The target is a nucleotidyl transferase of the AbiEii/AbiGii toxin family, from Spirochaetota.

Target sequence: MTNKELLKLLDDRGIQFVLIGGTAMQIYNSPRVTHDIDIAIRTLDVDAIIRLMYENNYYLITEVGNSSCSCALSADEADAWVEETRAGAVSFIELETKLLSKKIPHEKIDISTQVDFVFELGIPFTRLMGNARLIELKDTSFYVASPEDLLLLKEQRRDKTEADLLDIQFLKRLIKRKNS

Starting minibinder: QELTFEETLLKIIDEMPTLSAAIIEAKYAIRQYKKNGGTPEQIAILKELLAGIKAQDEEDYQEFLKDFKKKYGLN

Predicted starting complex, target first:
């Protein structure tokens, strides 16, 4: 399904969420292109998210190898993995057919279907949502994290990429312009 | 070095910096106790802790944890 269809599905199910990461940067007119979508959710909604994603042919990625990924085969297996690893975020990919084996060659993965849910944010979800900006596009609307909270989330990362550093610089300029 | 049951409860209560972290640690502890021969009573107490934490928001969960510690004599 498209990212718009996914966000509508979350909204129809009453799941609170805030767009973060690269997709949120694009909404603030960052020129950097991203392939996946990053969604902040409440930690108490993780179980519901896992079930919803498996109902829609998304599979949780448990490991990324050099030539293949490993995925949990079912929602129950995904729940077990999240709990066993103490995960604070999960990644899903959409598959065209039911997965019968845990390993998937990289050439069979459409990375543009990747969806990341982040629930250990380092700040309260209520703060992120309370500061979030409502964005209206045509016939859709959704919350996106404030530039200040996006900056905080990016600065908290231990292993910052070049993309993270560019995003930090962009956000600092955006915040400065907003305050002048 | 393995934690005792009381130390496991106190880690969830006292060492987790956020409501989210407490939920994550509680779920992990329940799974470990189910796998490693935890008693039905121990698992039930951990489930009570998790359910209580999940019923709170970031402003209220510390009050719940204080009451939980009192209920089970944890200090």

Every structure and binding effect described here is computed, and none has been measured.

## Ile23→Ala

Ile23, in the binder's second helix, rests against the target's Thr43. Shortening it to alanine brings a large predicted loss, and the variant has no reliable binding pose. A lone methyl group probably cannot fill the space that the branched isoleucine occupies. The starting design remains the parent sequence, the one on which the next variant is built.

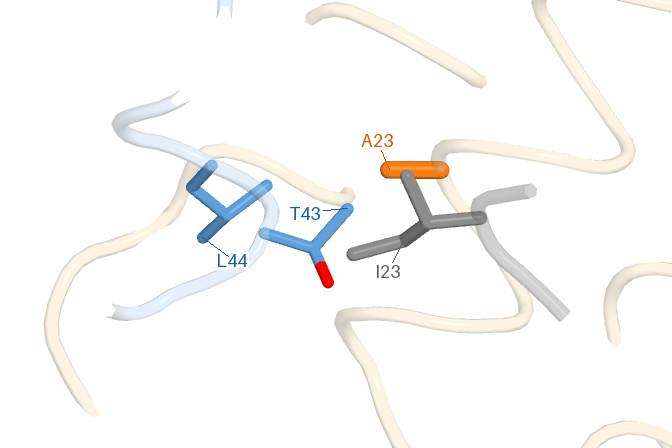
Ile23→Ala near Thr43 and Leu44, with the old side chain in gray, the new one in orange and target residues in blue. Each close-up shows one of several predicted models, with close polar atoms joined by dashes; the text goes by what most predictions agree on, which may be fewer bonds.

## Ser20→Asp

Ser20, in the same helix, hydrogen-bonds to the target's Thr43, Glu120 and Phe119 backbone. With aspartate here, the variant ranks worse.

Asp20 bonds to Thr43 but gives up the other two partners, and the binder's Thr18 and Ala21 also lose their bonds to Glu120. Some new packing nearby does not compensate. The site likely suits a small hydroxyl, which can donate a hydrogen bond, better than a carboxylate that repels Glu120.

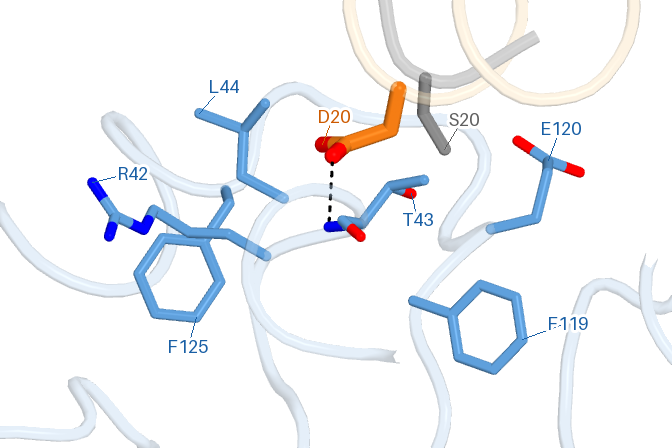
Ser20→Asp among target residues including Thr43, Phe119 and Glu120.

## Lys35→Met

Farther along helix 2, Lys35 forms a salt bridge with the target's Glu84. Methionine, similar in shape but uncharged, is predicted to be very damaging. It makes no lasting contact with the target, the binder shifts, and the binder's Gln32 loses its own hydrogen bond to Glu84. The charge pair seems to anchor this end of the helix.

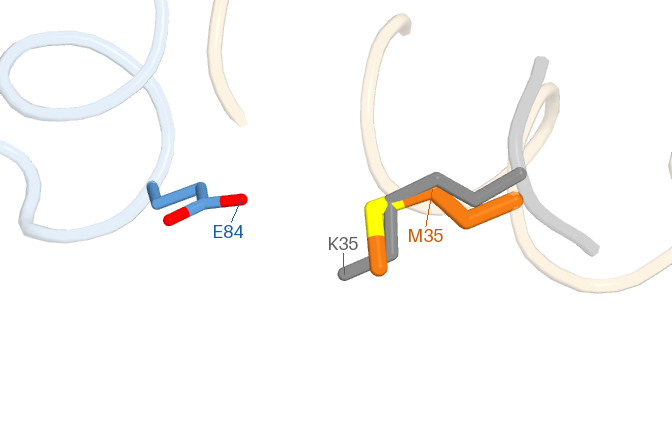
Lys35→Met beside the target's Glu84.

## Glu25→Met

Glu25 supplies another salt bridge from helix 2, this one to Arg86 in a target loop. The methionine variant ranks far worse and cannot be placed on the target with confidence. The likely cause is that Arg86 loses its negative partner.

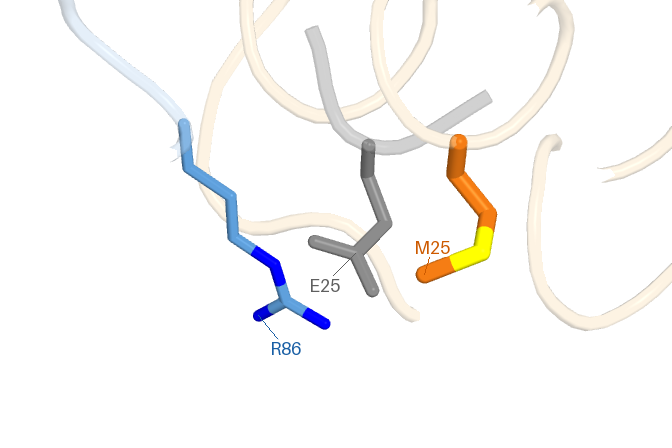
Glu25→Met beside the target's Arg86.

## Tyr61→Phe

Tyr61 sits in helix 3 and has no consistent contact with the target. Removing its hydroxyl gives a predicted gain, and this variant becomes the parent sequence.

Phe61 shows no consistent contact in this comparison either. Elsewhere, the binder's Ile24 picks up packing against Thr43, while Thr18 and Gln32 lose hydrogen bonds to the target's Glu120 and Glu84. These changes offer no clear explanation for the gain.

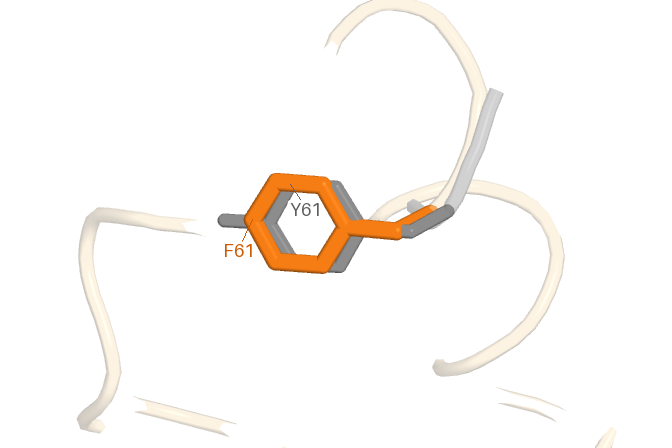
Tyr61→Phe, with no target residue close enough to be drawn.

## Ala22→Gln

Ala22 belongs to helix 2 but does not engage the target. Glutamine in its place produces a large predicted loss.

Gln22 finds no partner on the target. The hydrogen bonds from the binder's Thr18 and Gln32 return, while its Ile24 and Glu58 come away from Thr43 and Pro124, respectively. So modest a reshuffle does not account for the size of the loss.

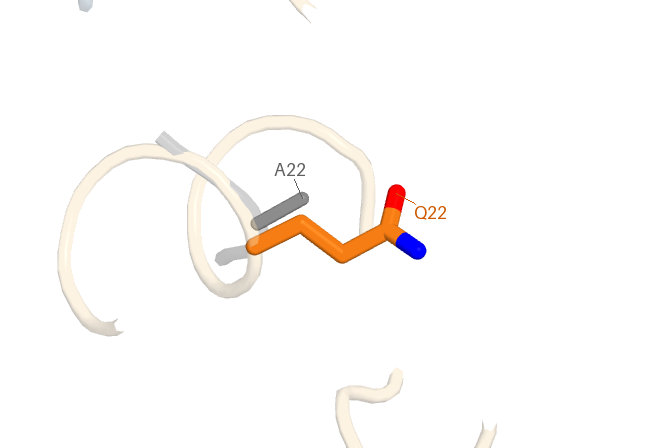
Ala22→Gln, with no target residue within drawing range.

## Lys27→Met

Lys27, midway along helix 2, forms a salt bridge with the target's Asp47 and lies against Glu83. Methionine ranks far worse, leaving no dependable pose. It can mimic lysine's hydrocarbon stem, but between two acidic residues the positive tip is probably what matters.

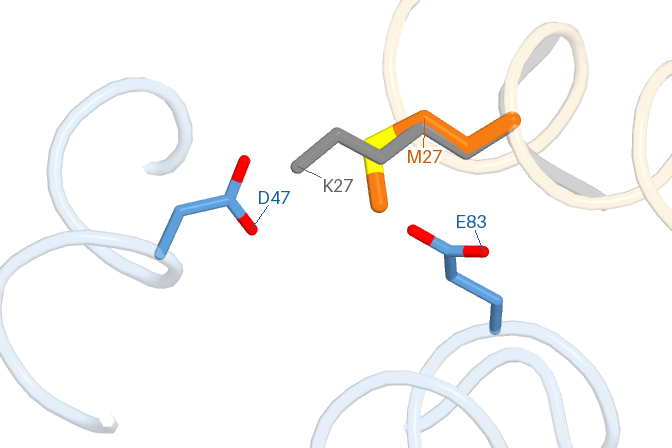
Lys27→Met overlaid on the parent pose, with the target's Asp47 and Glu83.

## Arg31→Gln

One helical turn on, Arg31 lies across the target's Ala80, Glu83 and Glu84 and forms a salt bridge with Glu83. The change to glutamine is predicted to be damaging.

Gln31 still touches both glutamates and hydrogen-bonds to Glu84, but the salt bridge and the Ala80 contact are gone. A new bridge from the binder's Lys54 to Asp47 does not make up the difference. Arginine's reach and charge both appear useful on this acidic helix.

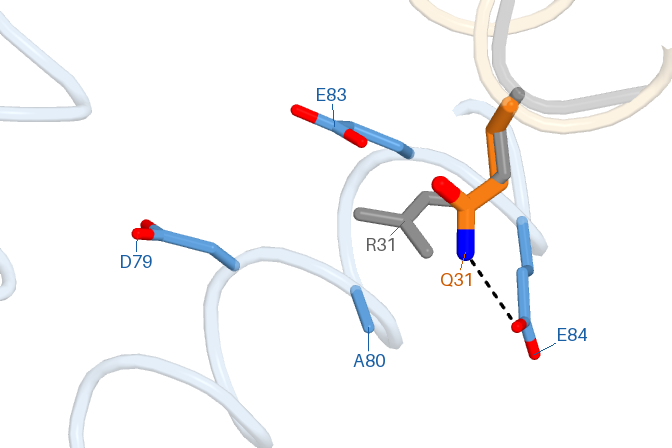
Arg31→Gln facing the target's Asp79, Ala80, Glu83 and Glu84.

## Ile23→Val, Glu25→Gln, Arg31→Gln and Glu58→Asp

In the parent sequence, Ile23 touches the target's Thr43, Glu25 pairs with Arg86, Arg31 pairs with Glu83, and Glu58 in helix 3 leans on Pro124. Together, these four conservative mutations give a large predicted loss and no credible pose.

Two salt bridges lose a charged partner and two other side chains get shorter. Arg31→Gln is already unfavorable alone, but the remaining damage cannot be apportioned.

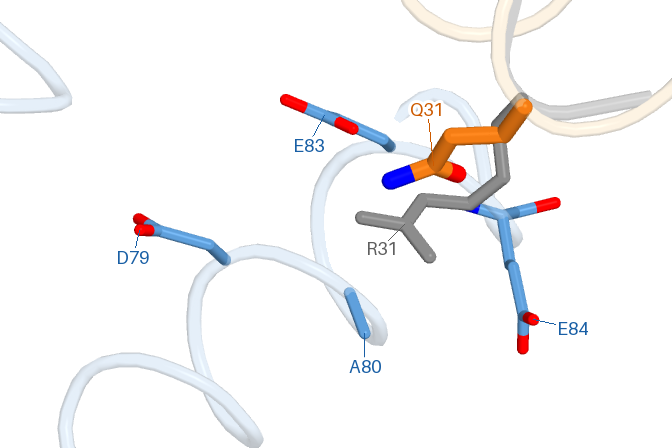
Arg31→Gln overlaid on the parent pose, near the target's Ala80, Glu83 and Glu84.

## Glu25→Arg

This mutation reverses the charge of the binder residue that pairs with the target's Arg86. The variant ranks far worse, and its placement is uncertain. Two arginines may well repel, although neutral methionine also fares badly here, so losing the salt bridge may be explanation enough.

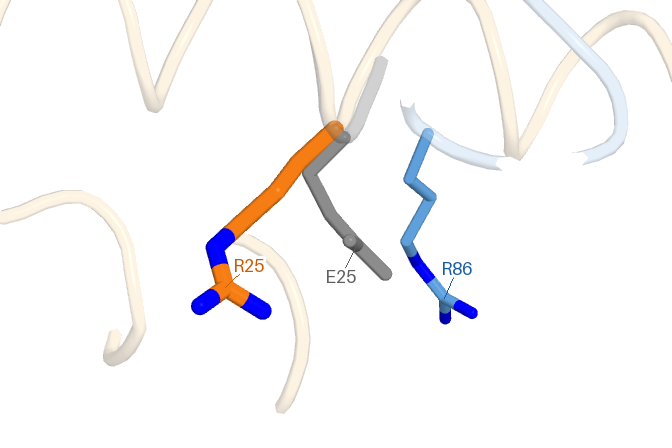
Glu25→Arg overlaid on the parent pose, next to the target's Arg86.

## Ser20→Gln

Glutamine offers a longer, neutral replacement for the serine that bonds to the target's Thr43, Glu120 and Phe119 backbone. The predicted loss is large, and no convincing pose emerges. Since aspartate also ranks below serine, the site probably needs a short side chain as well as hydrogen-bonding ability.

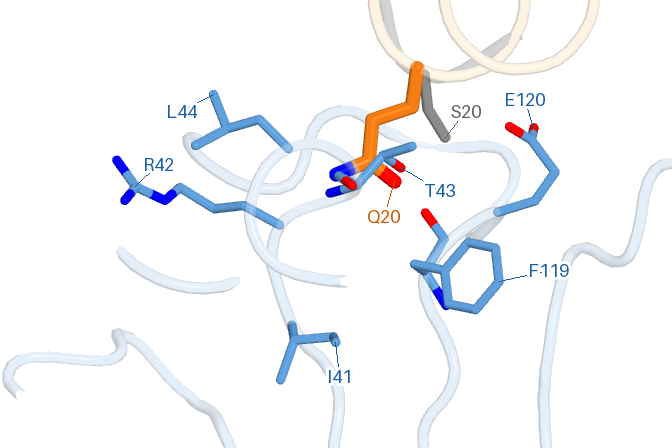
Ser20→Gln overlaid on the parent pose, among target residues including Thr43, Phe119 and Glu120.

## Lys11→Gln, Ile24→Leu, Tyr28→Glu and Lys54→Met

Lys11, in helix 1, sits near the like-charged Arg86 of the target. Ile24 nestles among Thr43, Arg86, Phe119 and Glu120, Tyr28 covers Glu84 and Arg86, and Lys54 only grazes Leu44 and Asp47. The combination is predicted to be severely damaging, with no reliable pose.

Any relief from neutralizing Lys11 may be outweighed by reshaping position 24 and replacing the ring of Tyr28 with an acid near Glu84. None of the four is tested alone.

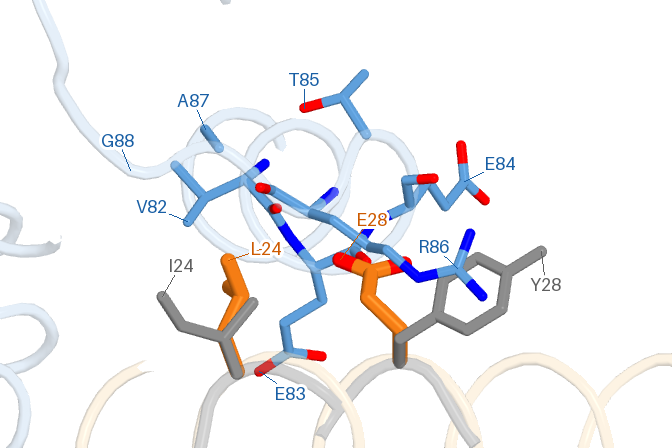
Ile24→Leu and Tyr28→Glu overlaid on the parent pose, along target residues Val82 to Gly88.

## Ser20→Gly, Ile23→Gln, Ile24→Phe and Gln32→Phe

All four positions lie in helix 2. Ser20 provides its hydrogen bonds, both isoleucines touch the target's Thr43, with Ile24 also reaching Arg86, Phe119 and Glu120, and Gln32 brushes Glu84. This variant ranks far worse and has no trustworthy pose.

It removes a hydroxyl, makes a nonpolar contact polar and puts a bulky ring in a closely packed spot. Any of these could contribute.

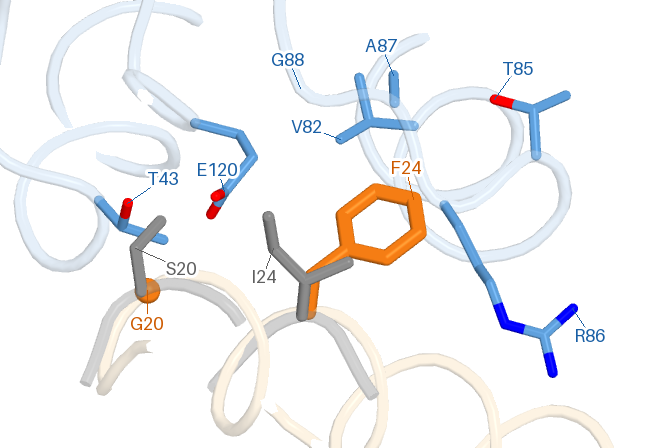
Ile24→Phe and Ser20→Gly overlaid on the parent pose, near the target's Thr43, Arg86 and Glu120.

## Gln32→Glu

Gln32 makes only light contact with the target's Glu84 in the parent sequence. Turning its amide into an acid leads to a predicted loss. Glu32 holds no lasting contact, and the salt bridge from the binder's Lys35 to Glu84 disappears. The added negative charge may repel Glu84 or draw Lys35 away from it.

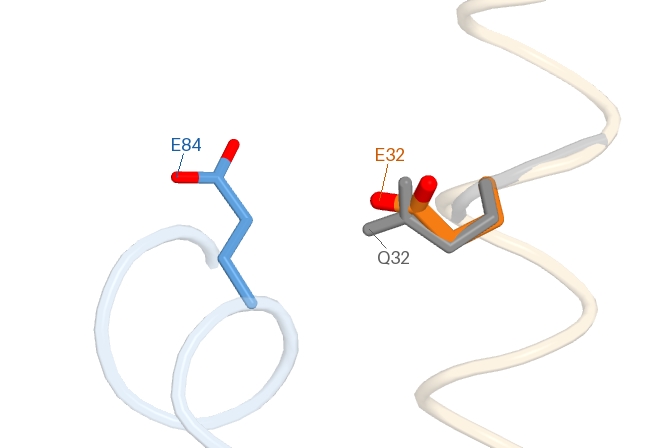
Gln32→Glu beside the target's Glu84.

## Lys11→Arg, Glu25→Lys, Lys54→Arg and Glu58→Lys

Lys11 and Glu25 both sit by the target's Arg86, with Glu25 forming the salt bridge. Lys54 skims Leu44 and Asp47, and Glu58 touches Pro124. With these mutations the binder ranks far worse and cannot be positioned confidently.

Arg86 would now face two positive side chains in place of a positive and a negative one. That fits the other results at position 25, though the remaining mutations may share the blame.

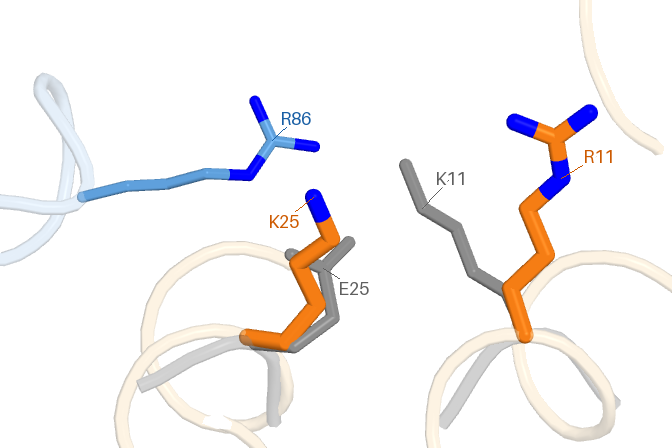
Glu25→Lys and Lys11→Arg overlaid on the parent pose, around the target's Arg86.

## Thr18→Ala, Glu25→Val, Arg31→Ala and Glu58→Trp

Thr18, in the loop before helix 2, lightly touches the target's Glu120. Glu25 and Arg31 form salt bridges to Arg86 and Glu83, and Glu58 meets Pro124. Making all four nonpolar causes a large predicted loss, with no well-defined pose. Removing both bridges is a plausible cause, and the effects at positions 18 and 58 cannot be separated out.

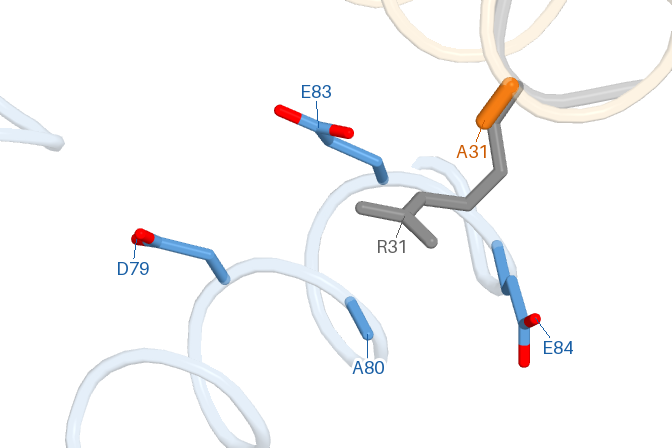
Arg31→Ala overlaid on the parent pose, opposite the target's Ala80, Glu83 and Glu84.

## Ile24→His

Ile24 contacts the target's Thr43, Arg86, Phe119 and Glu120. Histidine is predicted to be highly damaging, and the binding pose becomes uncertain. A flat, polar ring probably fits poorly where a branched hydrocarbon sat. Leucine and phenylalanine appear here only in combinations, but those results are also consistent with a preference for isoleucine's shape.

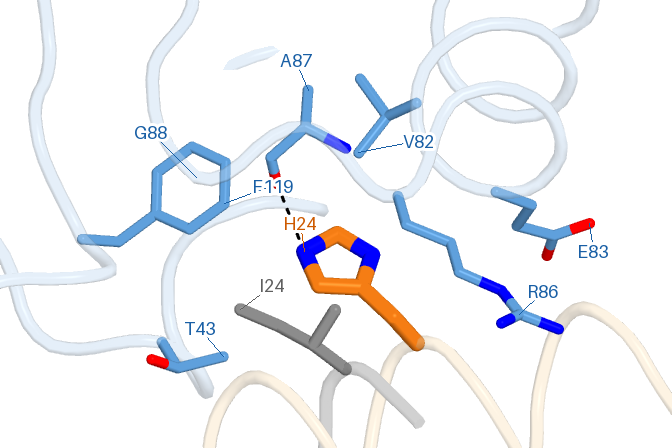
Ile24→His among target residues including Thr43, Arg86 and Phe119.

## Ala22→Gln, Lys54→Glu, Glu59→Ala and Lys70→Ala

Of these binder residues, only Lys54 reaches the target, just grazing Leu44 and Asp47. Ala22 in helix 2 and Glu59 and Lys70 in helix 3 make no regular contact. The set is predicted to be advantageous, and all four mutations are carried forward.

Glu54 settles against Leu44, while the other three new residues stay off the target. The binder's Thr18 regains its bond to Glu120 and packs against Gly122 and Ile123, although the Ile24 contact with Thr43 and the Glu58 contact with Pro124 are lost. The new packing may help, but no single mutation can take the credit. Ala22→Gln ranks far worse alone, so its effect seems to depend on the accompanying changes.

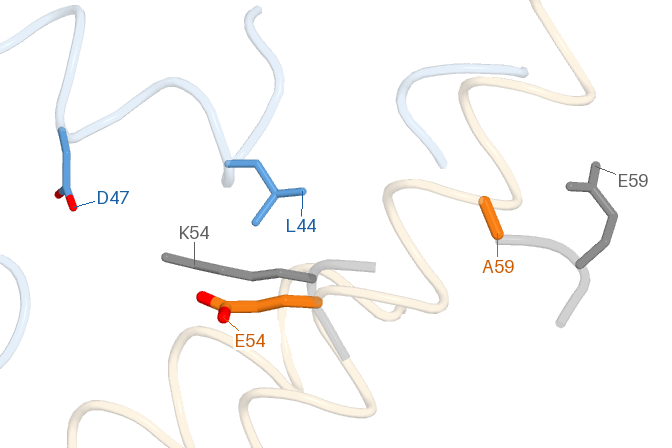
Lys54→Glu and Glu59→Ala, with the target's Leu44 and Asp47.

## What the predictions favor

The best design is this last variant, which combines Ala22→Gln, Lys54→Glu, Glu59→Ala, Tyr61→Phe and Lys70→Ala. It ranks better than the start, and its interface is predicted with confidence.

Final sequence: QELTFEETLLKIIDEMPTLSAQIIEAKYAIRQYKKNGGTPEQIAILKELLAGIEAQDEADFQEFLKDFKAKYGLN

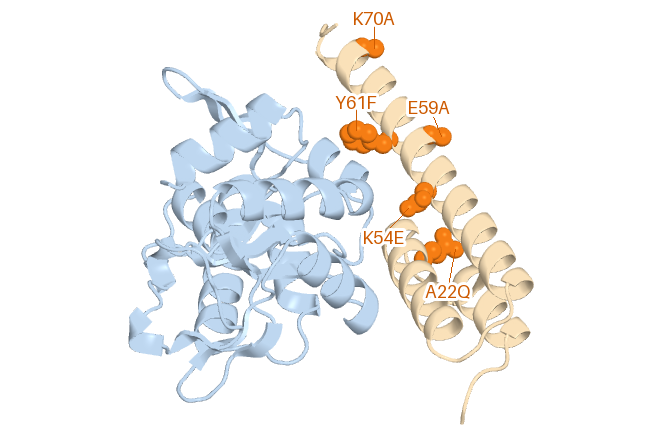
The final complex, with the target in pale blue, the binder in pale orange and side chains that differ from the start as orange spheres.

Helix 2 carries the core of the interface. The predictions favor a small hydroxyl at binder position 20, bonding to the target's Thr43 and Phe119 backbone. They favor isoleucine at 23, against Thr43 and Leu44, and at 24, against Arg86, Phe119 and Glu120. Position 25 needs an acid for Arg86, while 27, 31 and 35 need long, positive side chains facing the acidic patch around Glu83 and Glu84. Tyr28 also covers Glu84 and Arg86, though it is never changed alone.

In the final model, helix 3 extends the interface. The binder's Asp57 and Glu58 pair with Arg42, and Glu54 meets Leu44. Phe61 lies against Gln16, Arg42 and Phe125, Phe64 against Thr126, Met129 and Gly130, and Phe68 against Tyr143. Most of these contacts do not show up in the individual comparisons, so the case for acids and aromatic rings here is more tentative.

The predictions argue against enlarging Ser20, trimming Ile23, putting a polar ring at 24, neutralizing or reversing the contacting charges on helix 2, and adding an acid at 32 beside Glu84. Both predicted gains leave the contacting residues of helix 2 unchanged.